Designing a minibinder against 5-hydroxyisourate hydrolase

The binder covers a surface of 5-hydroxyisourate hydrolase made of strands and loops near the start of the chain, together with the chain's final stretch. It is a 92-residue helical protein that meets this surface mainly with helices 1 and 2.

Target sequence: MGSEAKHDPKTATLSSHVLDTSLGTPGKALSMKLFVQNEDGSYKALSSHKTNSDGRVKGFPTLVAGVYKLVFDTDGYYKAMNTECFYPECSVVFRTKLGEHYHVPLLVSPFGYTTYRGS

Starting binder: HEEEEEEEEEEEREEDEDELMRLIARFAKKLNPPQQQEFMQLIHSFFQSAESERDEKRIAKRFRRFLKRNVGASEEEVKFFLALMLRIKRAQ

Predicted starting complex, target first:
Amino acid sequence: MGSEAKHDPKTATLSSHVLDTSLGTPGKALSMKLFVQNEDGSYKALSSHKTNSDGRVKGFPTLVAGVYKLVFDTDGYYKAMNTECFYPECSVVFRTKLGEHYHVPLLVSPFGYTTYRGS
Amino acid sequence: HEEEEEEEEEEEREEDEDELMRLIARFAKKLNPPQQQEFMQLIHSFFQSAESERDEKRIAKRFRRFLKRNVGASEEEVKFFLALMLRIKRAQ
């Protein structure tokens, strides 16, 4: 039976999740901003978000194909905990294609971070 | 009913990502800062590896050794973690 149906192949979807690796806990109440890249290479702000108690962001807008940047306010996060962080911010630049889902998590500590494409 | 299949698949992906984060968090609590850096690097390397069986097996072997030595993970925990990572990588 059909495949592809009413899923909108003209958009992409985004999710994110923050883990505080130094504490082994969700990165709760961590602010981030989503940007889209313009033709000239500059970035235009699309939306702002804050992680919930599970370290997740709910409610990213749907995207089109393009280049996007997530900027995580790691300095603000660690300052609220009276911890000094090497990173004023952490960012992930990624490409999207229509009809796909992109999970872009952040594993962060005051001295290192990593990301990967989840699902 | 295609909408139900899409919702079910989305829920399964979310459950896998939640479980992965819980496992990473639990393992990270047992590690000191240098080991946490190595752990994050292994996770990155796994997801960045080519989908060749050779490369994935090589990185998984390093992961298994790391988890057993530094976290004290059981064979069952290691198998579950690696299978979950692979499932997530293949679902991209």

Every structure and outcome here is a computational prediction, and nothing has been measured in an assay. Each mutant is built on the best design so far, called the template, and compared with it. Mutations always refer to the binder.

1. Suppose E17H is introduced into helix 1. What happens to binding? It is predicted to weaken sharply. The binder's E17 hydrogen bonds to the target's H103 and S119 and rests against G118. Histidine gives these up, lying instead against the target's H17, P105 and Y116 and bonding to Y116. The binder's H44 also loses its bond to the target's T115 backbone. A rigid ring seems a poor substitute for a flexible side chain with a polar tip.

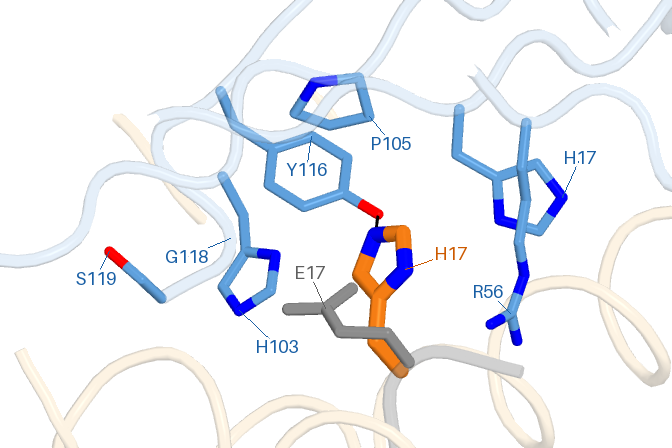
E17H, with the old side chain in gray, the new one in orange and target residues including H103, Y116 and S119 in blue. The close-ups each come from a single predicted structure, whose polar contacts are dashed; the text goes by what most predictions agree on, which may be fewer bonds.

2. You need a binder at least as good as the template. Does F47M, in helix 2, clear that bar? Yes, it is predicted to match it. Phenylalanine and methionine both lie against the target's Y116, although the binder's L20 loses touch with that tyrosine in the mutant. A flexible nonpolar chain apparently serves here as well as an aromatic ring.

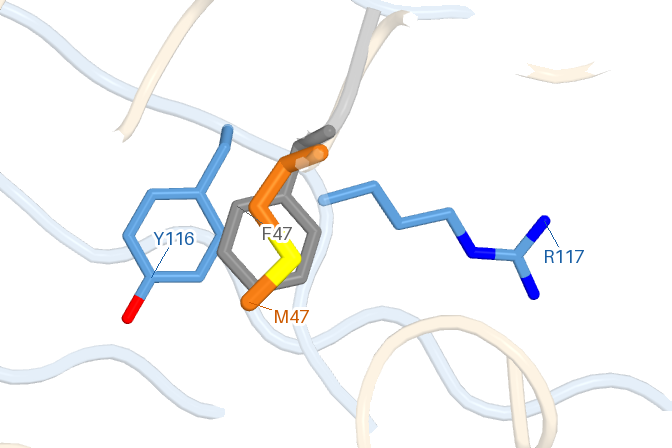
F47M beside the target's Y116 and R117.

3. Is R13Y/L20E, both in helix 1, likely to make the binder stickier? No, it is likely less sticky. Position 13 moves from the target's S119 to H101, while glutamate 20 keeps leucine's contact with the target's Y116 and adds a hydrogen bond. The binder's E17 lets go of the S119 backbone and gains bonds to the target's S15, R56 and H101. These new polar contacts may not repay the cost of shedding water, but the two mutations cannot be judged separately.

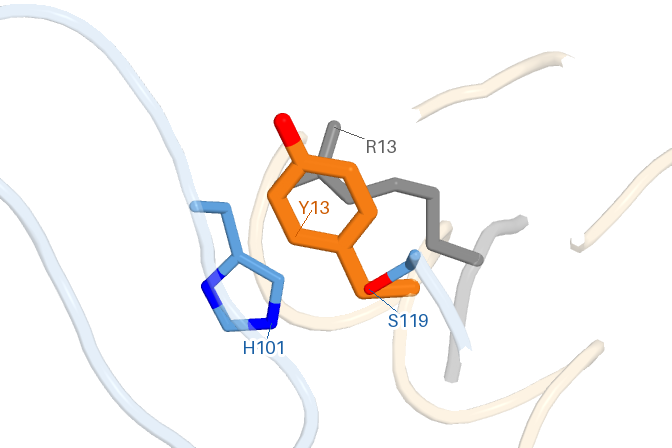
R13Y with the target's H101 and S119.

4. Is E17A/M40Q, spanning helices 1 and 2, better, worse or equivalent? The prediction is a worse binder. Alanine 17 cannot make glutamate's hydrogen bonds and only grazes the target's H103 and G118. The binder's M40 nestles among the target's T21, L107, G112 and T114, whereas glutamine bonds to T21 and the L107 and G112 backbones and touches Y113. The binder's H44 loses its bonds to the target's T114 and T115. Either the lost polar contacts or the loss of a greasy side chain could be responsible.

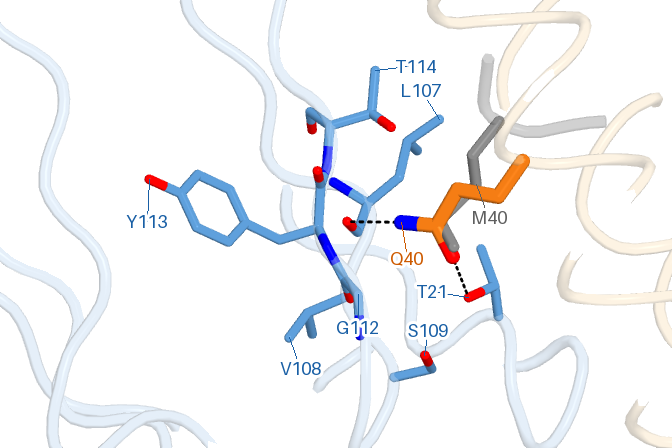
M40Q among the target's T21, L107, G112, Y113 and T114.

5. What happens if helix 1 takes M21F? Binding probably changes very little. Methionine sits in a largely nonpolar patch formed by the target's H17, L19, P105 and L107. Phenylalanine keeps those contacts and also reaches the target's V18. The patch seems to have room for a ring without rewarding it.

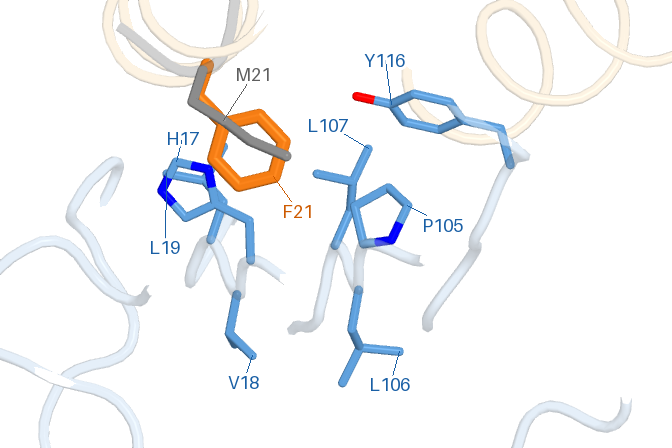
M21F against the target's H17, V18, L19, P105 and L107.

6. Does Q48N, in helix 2, at least equal the template? Yes, and it is predicted to surpass it. Glutamine has no steady contact with the target, but asparagine, one carbon shorter, hydrogen bonds to the target's T115 backbone, taking over from the binder's H44. The binder's E17 also gains a bond to the target's Y116. The shorter amide may be better placed and have less freedom to lose on binding. Q48N is carried forward in the new template.

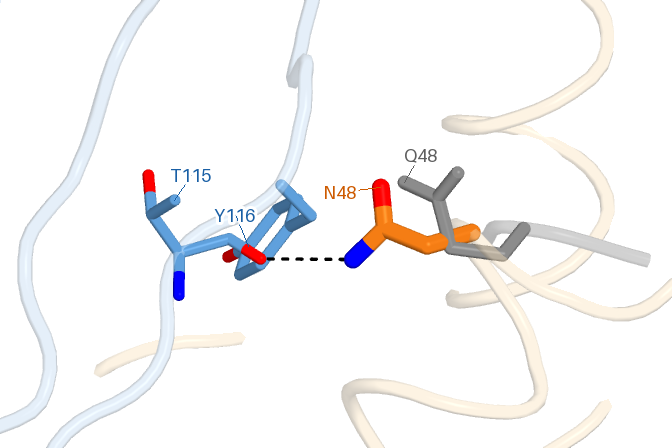
Q48N beside the target's T115 and Y116.

7. With N48 in place, is E17H likely to tighten binding? No, it is expected to loosen it. Histidine retains glutamate's bond to the target's Y116 and its contact with G118, but trades H103 and the S119 backbone bond for contact with P105. The binder's R13 also parts from the target's S119. On both templates, the ring seems to pull this position away from its polar partners.

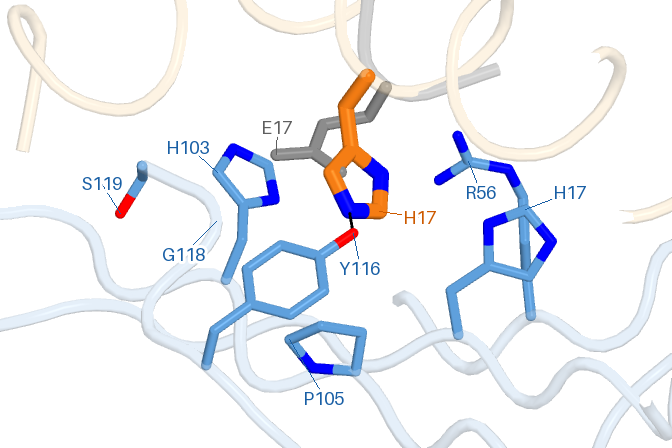
E17H on the Q48N template, near the target's H103, P105, Y116, G118 and S119.

8. How does M21F rate on this template: better, worse or equivalent? It is modelled as equivalent. The ring again adds the target's V18 to methionine's contacts. Elsewhere, the backbone of the binder's E14 bonds to the target's R56, while the binder's E17 and N48 lose their bonds to Y116 and T115. That the N48 bond can go without a net penalty warns against reading too much into any single contact.

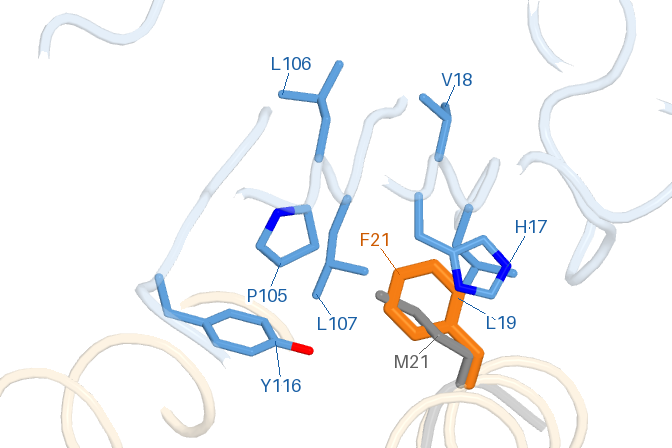
M21F on the Q48N template, with the target's H17, V18, L19, P105 and L107.

9. Suppose A25E is made in helix 1. How does binding respond? It is predicted to fall steeply. Alanine fits against the target's L19 and G24. Glutamate extends to T25 and P26 as well, but forms no hydrogen bond or salt bridge. It probably crowds a close fit and partly buries a charge that has no partner, so touching more of the target does not help.

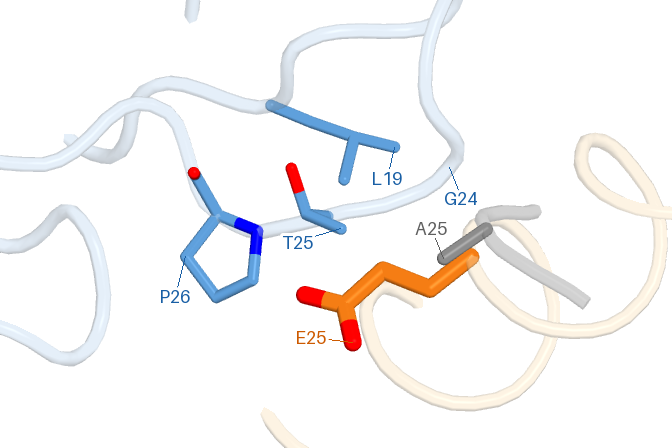
A25E with the target's L19, G24, T25 and P26.

10. Does E17K/Q92G, changing helix 1 and the binder's last residue, meet the template's standard? No, it is predicted to fall far short. Lysine keeps contact with the target's H103 but loses glutamate's bonds to Y116 and S119. The binder's Q92 lies against the target's R117 and bonds to its backbone, whereas glycine hardly reaches it. The binder's R13 and N48 also lose their hold on S119 and T115. A positive charge near the target's R56 may be unwelcome, though the glycine could share the blame.

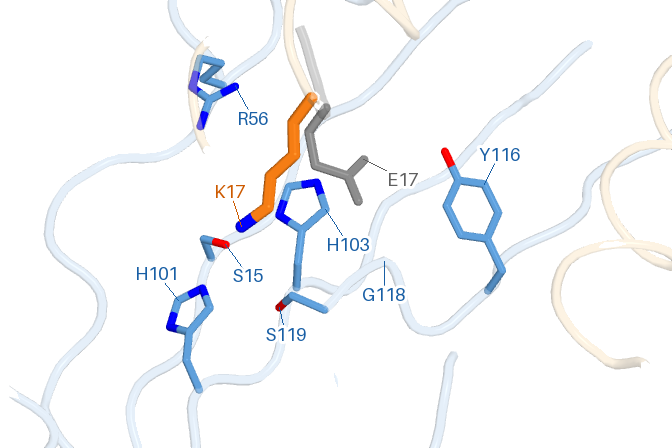
E17K near the target's R56, H103, Y116 and S119.

11. Is E17Q/Q92A, at the same two positions, likely to be stickier? No, it is likely unchanged. Glutamine 17 bonds to the target's H103 in place of Y116 and S119, and alanine 92 still touches the target's R117 without the backbone bond. The binder's E6, E10 and E14 gain contacts with the target's H7, K6 and R56, which may offset some loss. Neither the charge at 17 nor the bond from 92 appears essential.

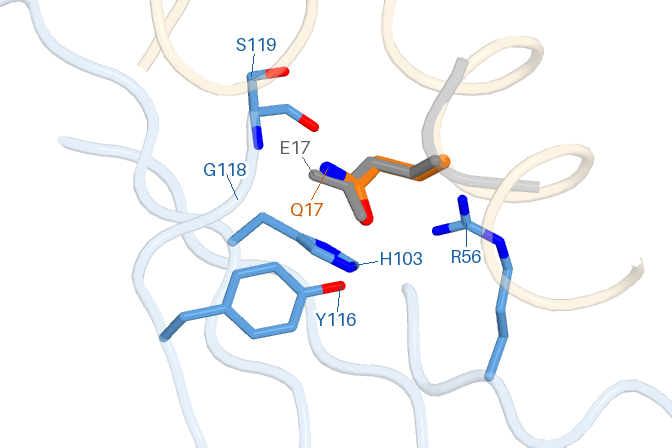
E17Q near the target's H103, Y116 and S119.

12. Where does R13L/A91Y, in helices 1 and 4, stand against the template? It is computed to be a worse binder. Arginine 13 rests against the target's S119, while leucine bonds to that serine through its own backbone. Position 91 only brushes S119 as either alanine or tyrosine. These small shifts do not explain the decline.

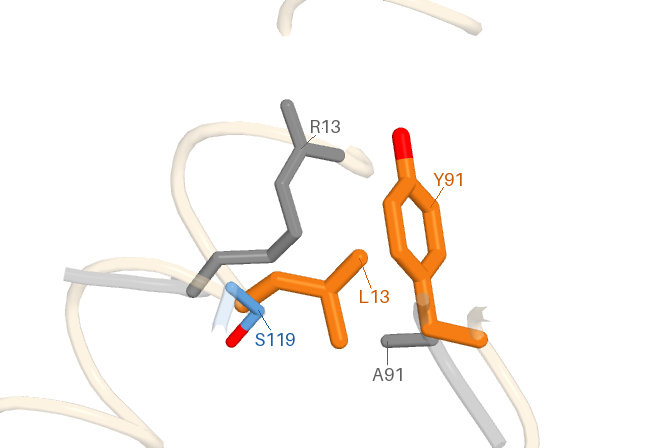
R13L and A91Y around the target's S119.

13. What would E17F/A28V, both in helix 1, do to binding? It would probably weaken greatly. Phenylalanine lies against the target's P105 and G118, with no polar tip to bond to Y116 or S119. Valine 28 adds the target's G24 to alanine's contact with T21. Meanwhile the binder's A25, M40 and H44 lose their respective contacts with the target's L19 and G112 and the bond to T114. Extra bulk at either position may disturb how the helices sit.

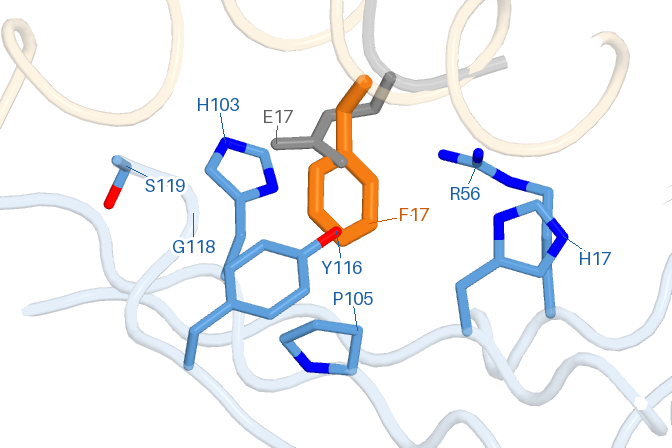
E17F among the target's H103, P105, Y116, G118 and S119.

14. Is L20R/K29R, also in helix 1, at least as good as the template? No, its predicted binding is far weaker. Arginine 20 keeps leucine's contact with the target's Y116 and bonds to it, while the binder's E17 loses its own bond there. Arginine 29 touches the target's G24 as lysine does and adds a bond to its backbone. The contacts do not account for so large a drop, although placing a charge at 20 may be costly, as with L20E.

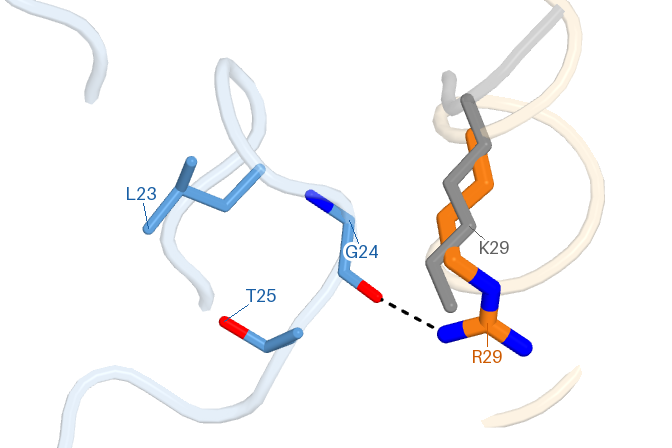
K29R beside the target's L23, G24 and T25.

15. Is Q37N/F47M, both in helix 2, likely to strengthen the grip? Yes, the mutant is likely stickier. Glutamine 37 scarcely meets the target's F111, but asparagine settles against it, and methionine 47 preserves the contact with the target's Y116. The binder's Q36 and N48 gain packing with the target's T21 and Y116, while its E17 loses the Y116 bond. Helix 2 seems to fit more closely. F47M was neutral on the starting design, which points toward Q37N, but Q37N is never tested alone. Both mutations join the template.

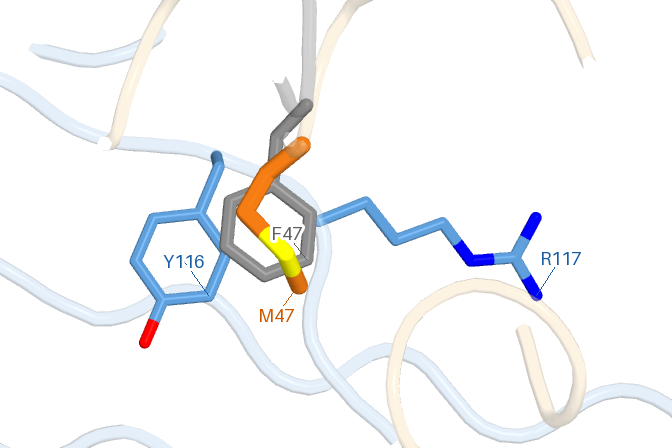
F47M in the Q37N/F47M mutant, next to the target's Y116 and R117.

16. Is K29S/N48I, in helices 1 and 2, better, worse or equivalent? It is predicted to be much worse. Serine 29 is too short to keep lysine's packing on the target's G24. Isoleucine 48 still touches the target's Y116, but its side chain cannot bond to the T115 backbone. The binder's L20 and I24 gain contacts with the target's Y116 and L107, and its Q36 loses packing on T21. Either mutation could drive the decline, and the template stays as it is.

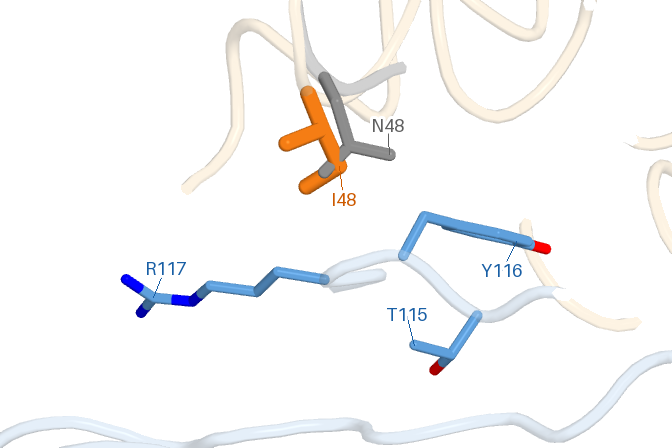
N48I with the target's T115, Y116 and R117.

The best design overall is Q37N/F47M/Q48N. It is predicted to bind better than the starting binder, and its interface is modelled with confidence.

Final binder: HEEEEEEEEEEEREEDEDELMRLIARFAKKLNPPQQNEFMQLIHSFMNSAESERDEKRIAKRFRRFLKRNVGASEEEVKFFLALMLRIKRAQ

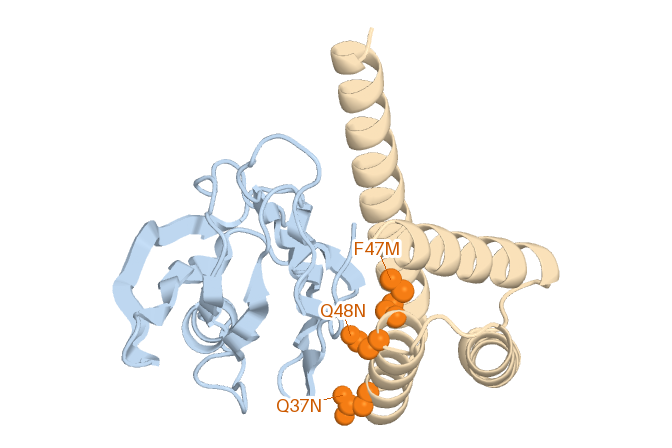
The final complex, with the target in pale blue, the binder in pale orange and the side chains that differ from the start as orange spheres.

The predictions favor a nonpolar center on the binder, with M21, I24, M40, I43 and M47 covering the target's L19, P105, L107 and Y116. Methionine and phenylalanine do about equally well at 21 and 47. Binder position 25, facing the target's L19 and G24, appears to need a small, uncharged side chain.

Around that center, the models favor polar side chains of suitable length. Asparagine at binder position 48, by the target's T115 backbone, is the clearest gain, and asparagine at 37, by the target's F111, is a probable one. Position 17 does best with glutamate, or with glutamine in the one pairing tried, near the target's H103. The binder's D18, Q36 and H44 complete the rim by bonding to the target's R56, T21 and T114, though none is mutated here.

The predictions argue most directly against histidine at 17 and glutamate at 25. Paired mutations also suggest avoiding alanine, lysine or phenylalanine at 17, a charge at 20, and replacements for R13, K29, M40 or N48. In these models, additional contacts or hydrogen bonds are not enough to make a better binder unless the side chain also suits its surroundings.